The target was ATP phosphoribosyltransferase from the Fusarium fujikuroi species complex.

Target sequence: MASLRRFSLVFYVPPASASACKTAIFKAGAGRYPGPGGYTECAWQTSGIGQFRPGDAANPAIGKVGELEETPEVRVETLIVGEETVRKAVAALKEAHPYEECPYQVYRVEDF

Starting nanobody (numbered sequentially along the chain): QVQLQESGGGLVQAGGSLRLSCAASGTTKTFFDMGWYRQAPGKEREFVATITFIGRTNYADSVKGRFTISRDNAKNTVYLQMNSLKPEDTAVYYCAVITIAFHTGRPPRVYWGQGTQVTVSS

Predicted structure:
């Protein structure tokens, strides 16, 4: 039974799309703590600059390394209780996210 | 799944111009890079030009100053304006979409069109 595991969902998104993505995952149950009077729509976010340099592997038909790219983005982090809720939140995120390949990670939160 | 449809190829005399178009369908998303590649008979596919989702362009040395890539994000369409065409520009031209994947830990996916023939006569 996996119903009480805690996870941290982290994703990266263009600033104009951050609100829509948060709304979608909250509706799916992210950022909601169990029990009466628990907080909902809980998340942390930061605005920053994502960077990458397109490489040979990323552009195999080009065969040349690209220039350094920098783009404004928002990093969002939210806690999710329950594995089923994580699956629903990730599905909702993928649908709302502007990228074809959604940039997210899920981390299991340990109890110590 | 992203699907690509090229148009605008044809036969043209050396020194002439052509404008290629490629529309992306099968997605509502626009945040990906687009590009043009070409393949002459018996040769490997080679890079021609790319344009990022924010509009930054890159060109192969052999086409700089003669070709211009642009995109219309509202139509999800990329264009290649080819001027001062030479017989060595003769090839099948392929449209490509390159996904944004730098946070995923995986290489980007590349989606290809069917290609459009450009033939430059001397």

All structures and effects on binding described here came from computational prediction, and none was measured.

Trial 1 introduced T99D in CDR3 of the binder, where Thr99 packed against target Glu100 and Glu101 and hydrogen-bonded to the latter. Computed binding went down, and the variant could not be placed on the target with confidence. A carboxylate beside two glutamates was probably repelled, and it may also have fitted the space less well than threonine.

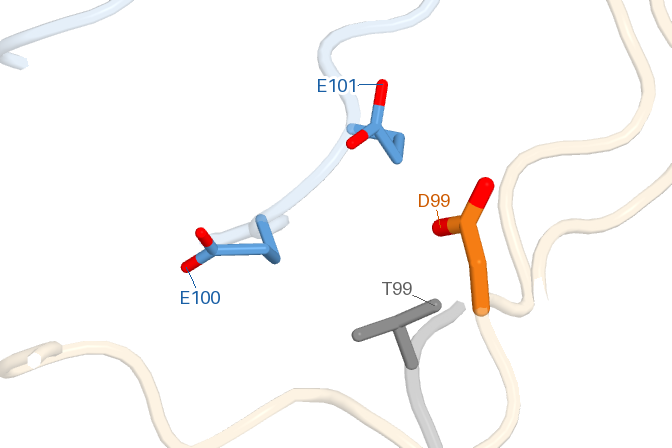
T99D beside target Glu100 and Glu101, with the old side chain in gray, the new one in orange and target residues in blue. Throughout, dashed lines are the polar contacts of just the one model drawn; some don't hold up in repeat predictions, and the text doesn't count them.

Trial 2 tested P108W at a CDR3 proline that only grazed target Ala58. The predicted effect was negative, with no reliable binding mode. So slight a contact did not explain the result, but the proline may have shaped the loop, or the indole may have been too bulky.

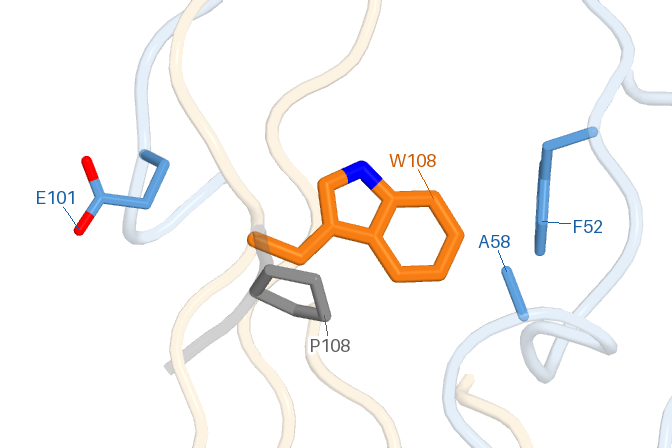
P108W with target Phe52, Ala58 and Glu101.

In trial 3, R56M replaced a CDR2 arginine that formed a salt bridge with target Glu67. The variant was predicted to bind worse. Met56 lay against target Glu67 and Glu69, and contacts shifted elsewhere, with binder Ile100 losing target Tyr99 and binder Phe102 gaining it. Nonpolar packing was probably a poor substitute for a charge pair on this acidic patch.

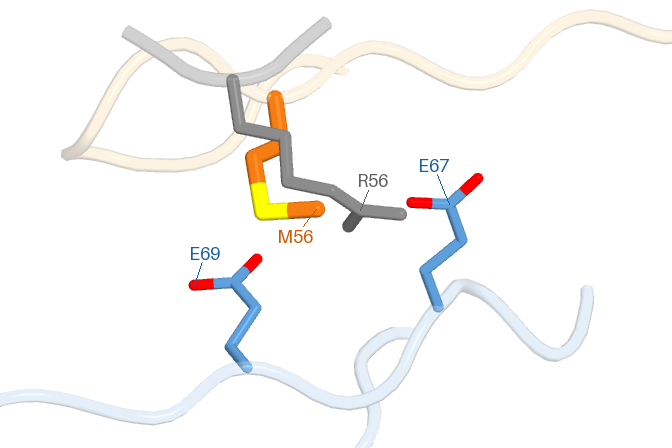
R56M with target Glu67 and Glu69.

Trial 4 made H103P in CDR3. Binder His103 packed against target Tyr12, Glu73 and Pro103, hydrogen-bonded to Glu73, and reached Gln105 through a backbone hydrogen bond. Computed binding fell, and the model found no convincing complex. Proline restricts the backbone and may have kept the loop from seating a side chain at this site.

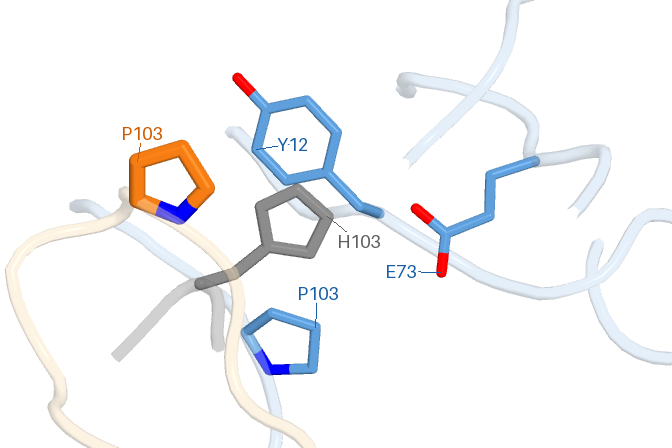
H103P with target Tyr12, Glu73 and Pro103.

Trial 5 placed T99R at the binder threonine that contacted target Glu100 and Glu101. The predicted effect was negative, and the binding mode became uncertain. Since both charges had now been disfavored here, size and shape probably mattered more than charge complementarity.

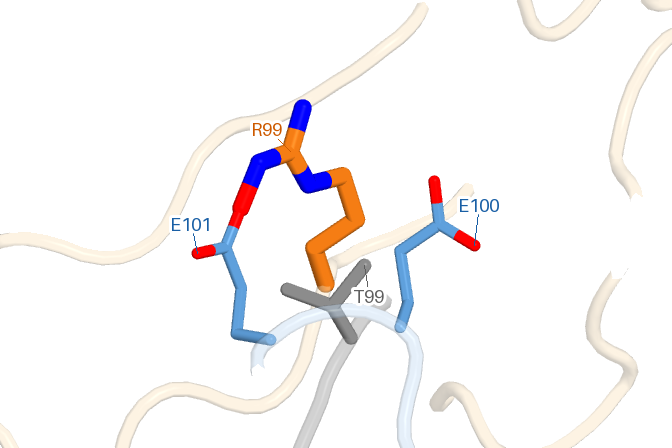
T99R with target Glu100 and Glu101.

Trial 6 examined K29I in CDR1. Binder Lys29 hydrogen-bonded to the backbone of target Lys94, Glu95 and His97, at the end of a helix, and lay along Pro98, Tyr99 and Glu100. This variant was predicted to bind worse and had no dependable placement. The free carbonyls at a helix's C-terminal end suit an ammonium group, so isoleucine probably removed an anchor.

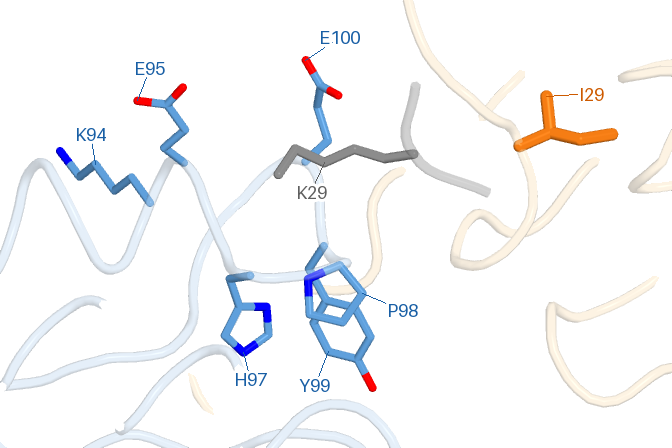
K29I, laid onto the earlier design's pose, with target Lys94, Glu95 and His97 to Glu100.

In trial 7, T52K changed a CDR2 threonine that made only marginal contact with target Glu69. Computed binding went up, and the variant became the current lead. Lys52 packed against Glu69 and formed a salt bridge with it, while binder Phe102 gained contact with target Gln51. The bridge from binder Arg56 to target Glu67 was lost, which suggested that the new charge pair more than made up for it.

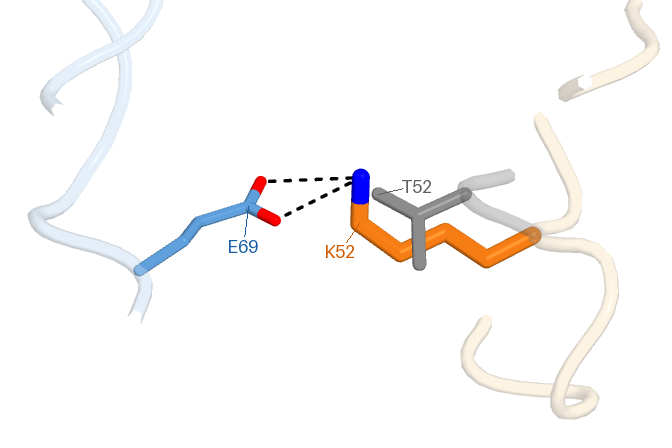
T52K with target Glu69.

Trial 8 added M34W to the T52K design, at a CDR1 position with no stable target contact. The predicted effect was positive, so T52K/M34W became the current lead. Trp34 made no stable contact either, but binder Phe32 gained packing on target Glu100, and binder Phe102 moved from target Gly50 and Gln51 toward Tyr99. The benefit was presumably indirect, perhaps because the larger side chain altered how the loops were supported.

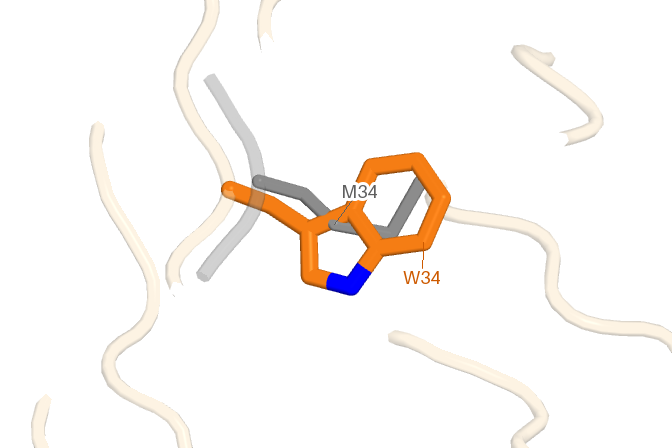
M34W, with no target residue near enough to be drawn.

Trial 9 tested T30S at a CDR1 residue that brushed target Pro98. Computed binding was essentially unchanged, and the current lead was kept. Ser30 touched Pro98 just as lightly, so the threonine methyl group seemed dispensable. Binder Phe102 shifted toward target Gly50, Gln51 and Glu73, and binder Tyr37 lost target Ile62, with no evident net consequence.

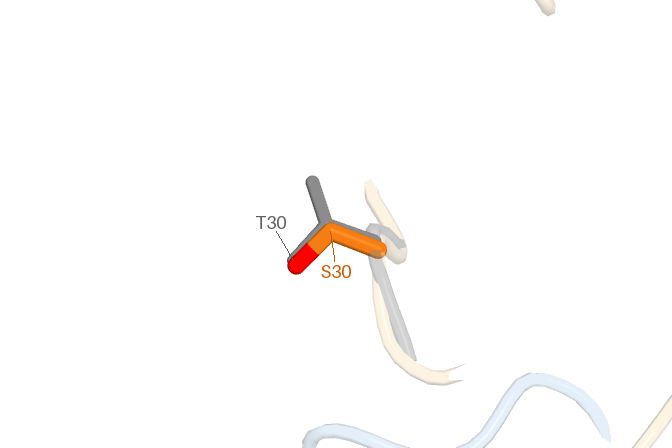
T30S, with no target residue within drawing range.

Trial 10 shortened a CDR2 side chain with I54V, where the isoleucine just reached target Thr71. The predicted effect was neutral, and the mutation was not retained. Val54 had no persistent target contact, suggesting that the original one had contributed little.

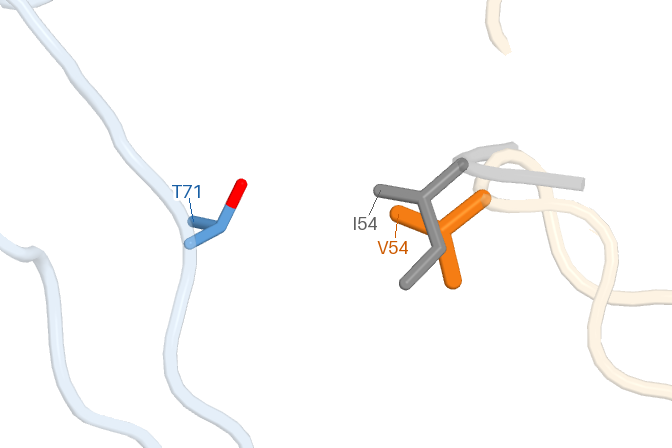
I54V with target Thr71.

In trial 11, F31L replaced a CDR1 ring that rested on target Pro14, Pro98 and Tyr99. The variant was predicted to bind about as well as the current lead, which stayed in place. Leu31 kept Pro98 and Tyr99 but lost Pro14, and binder Phe53 gained target Thr71. This nonpolar patch apparently accepted an aliphatic side chain as well as an aromatic one.

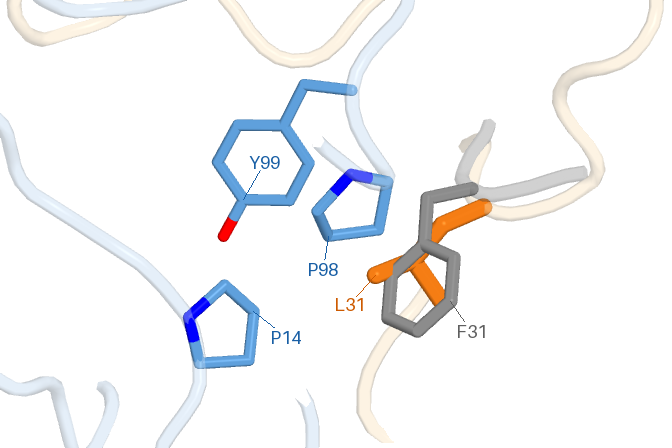
F31L with target Pro14, Pro98 and Tyr99.

Trial 12 introduced T50L in CDR2, where the threonine had no lasting contact with the target. Computed binding held level, and the mutation was set aside. Leu50 also failed to engage the target, so its added hydrophobic surface probably had nothing to bury against.

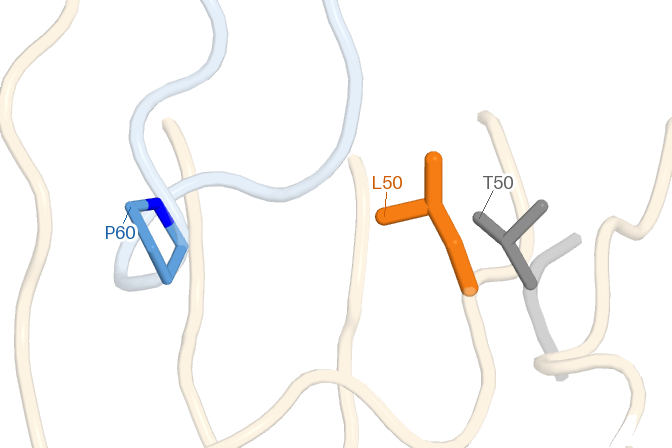
T50L with target Pro60.

Trial 13 made K29N at the binder lysine that bonded to the backbone of target Lys94, Glu95 and His97 and packed against Tyr99 and Glu100. Computed binding went down sharply. Asn29 lay against target Pro98, Tyr99 and Glu100 and hydrogen-bonded to Glu100, but the backbone bonds were gone, and new contacts elsewhere did not compensate. Together with K29I, this suggested that the site needed the reach and positive charge of lysine, and that polarity alone was not enough.

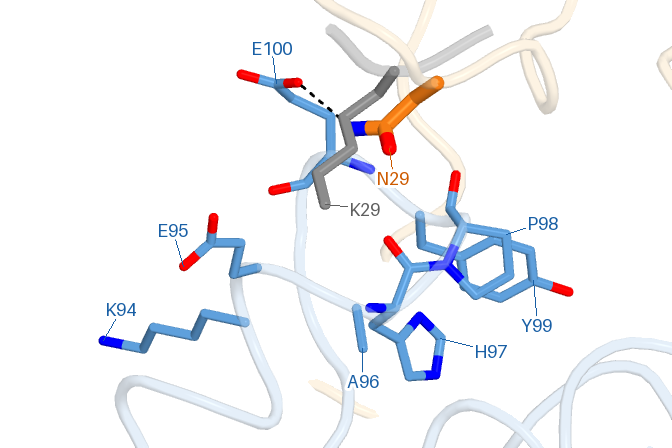
K29N with target residues Lys94 to Glu100.

Trial 14 tested T27H at a CDR1 threonine that hydrogen-bonded to target Glu100. The variant was predicted to bind worse. His27 held no stable contact, although binder Tyr111 picked up a hydrogen bond to Glu100. The small hydroxyl side chain was probably better placed for this carboxylate than an imidazole could be.

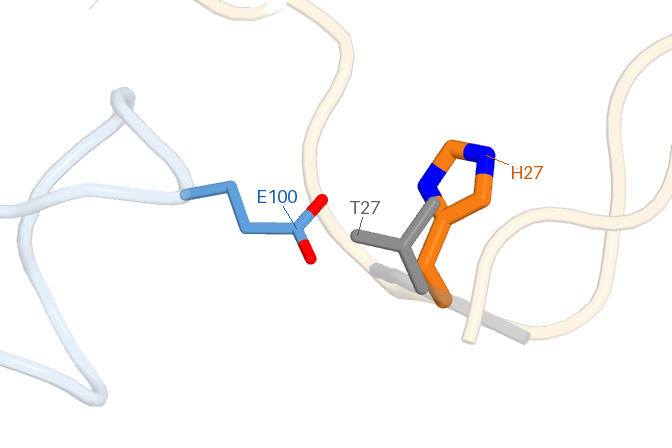
T27H with target Glu100.

In trial 15, I98F enlarged a CDR3 residue that skimmed target Ala58. The predicted effect was negligible, and the current lead stood. Phe98 packed against Ala58, while binder Thr104 lost target Glu101 and binder Tyr37 lost target Ile62. The small gain may have been offset by these losses.

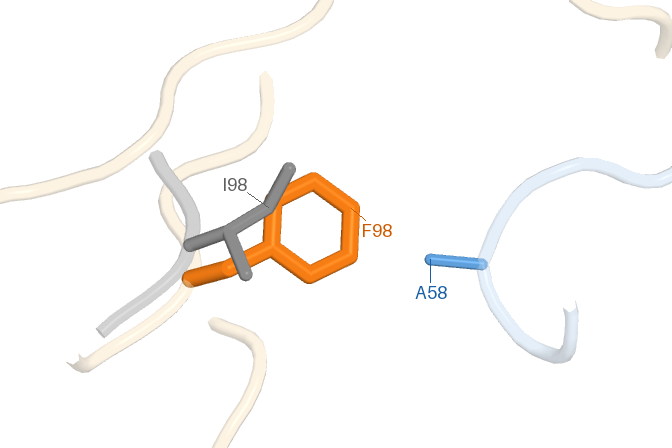
I98F with target Ala58.

Trial 16 applied H103L to the binder histidine that packed against target Tyr12, Glu73 and Pro103 and hydrogen-bonded to Glu73 and Gln105. Computed binding stayed about the same, and histidine was kept. Leu103 preserved the packing without either hydrogen bond, while binder Phe53 and Phe102 gained contacts. Filling the site therefore seemed more important than the polar bonds, consistent with proline having disturbed the loop's shape.

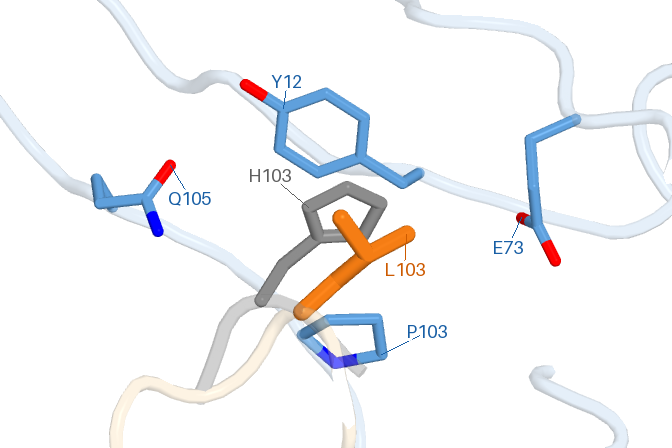
H103L with target Tyr12, Glu73, Pro103 and Gln105.

Trial 17 made T30I at the CDR1 threonine lying at the fringe of target Pro98. The variant was predicted to bind neither better nor worse and was not carried forward. Ile30 came no closer to real packing. With serine also neutral, this position appeared to have little influence on the interface.

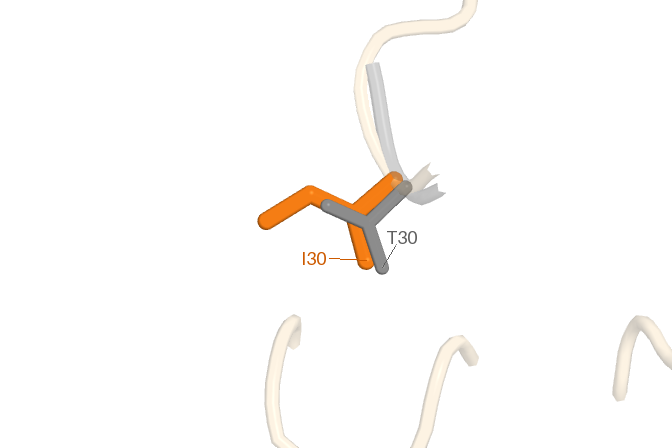
T30I, with no target residue close enough to be shown.

Trial 18 introduced T99N at the binder threonine that packed against target Glu100 and Glu101 and hydrogen-bonded to Glu101. The predicted effect was strongly negative. Asn99 kept only the packing on Glu100, and the salt bridge from binder Arg109 to target Glu101 also disappeared. Acidic, basic and neutral replacements had all been disfavored, suggesting that threonine's compact, branched shape and hydroxyl helped organize the contacts around Glu101.

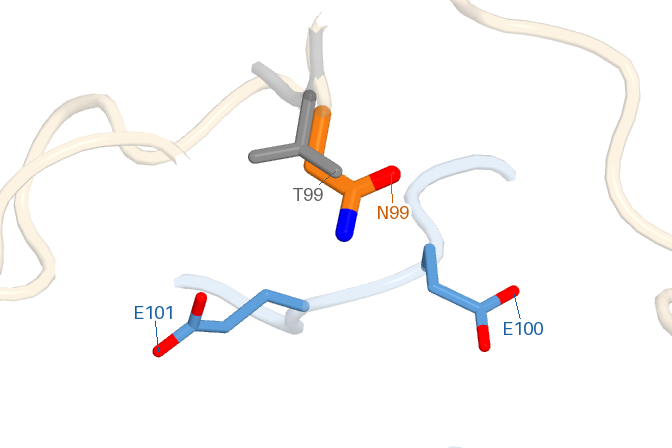
T99N with target Glu100 and Glu101.

In trial 19, F102I replaced a CDR3 ring that contacted target Phe52, Thr71 and Tyr99. Computed binding rose, and the variant became the current lead. Ile102 packed along the target strand formed by Gly50, Gln51 and Phe52, and binder Phe53 took up the contact with Thr71. The smaller, branched side chain may have fitted this strand more closely while leaving room for Phe53.

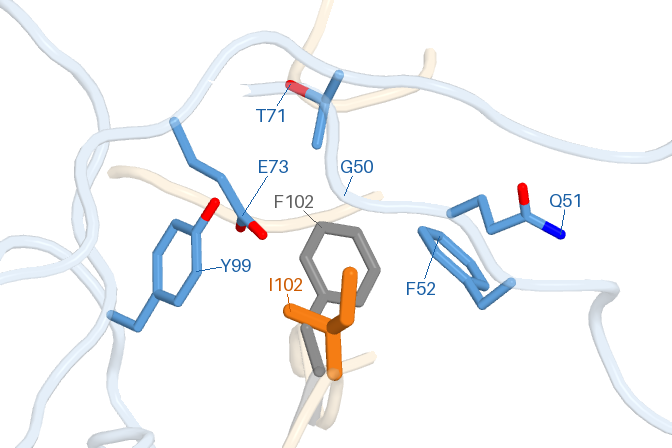
F102I with target Gly50, Gln51, Phe52, Thr71, Glu73 and Tyr99.

The best design overall was T52K/M34W/F102I, which had a confidently modelled interface and was predicted to bind far better than the starting nanobody.

Final sequence: QVQLQESGGGLVQAGGSLRLSCAASGTTKTFFDWGWYRQAPGKEREFVATIKFIGRTNYADSVKGRFTISRDNAKNTVYLQMNSLKPEDTAVYYCAVITIAIHTGRPPRVYWGQGTQVTVSS

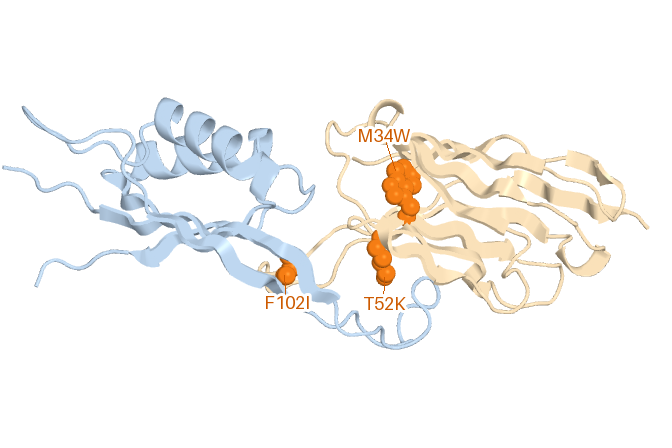
The final complex, with the target in pale blue, the binder in pale orange and side chains that differ from the start as orange spheres.

For this target, the predictions favored a binder anchored on the stretch from target Lys94 to Glu101. Binder position 29 called for a lysine reaching the backbone at the helix end, and position 99 for a threonine against target Glu100 and Glu101, the latter also paired with binder Arg109. Threonine was likewise preferred to histidine at binder position 27, facing target Glu100. The acidic patch of target Glu67 and Glu69 favored a positive partner from CDR2, best supplied by Lys52.

Around these polar contacts, the predictions favored well-fitted packing: isoleucine at binder position 102 along target Gly50 to Phe52, phenylalanine or leucine at 31 against target Pro98 and Tyr99, and histidine or leucine at 103 against target Tyr12, Glu73 and Pro103. Tryptophan at binder position 34 appeared to help indirectly, whereas the mutations tried at 30, 50, 54 and 98 made little difference. The changes to avoid, by these predictions, were replacing binder Lys29 or Thr99, removing the positive charge facing the acidic patch, and putting proline at 103 or tryptophan at 108 in CDR3.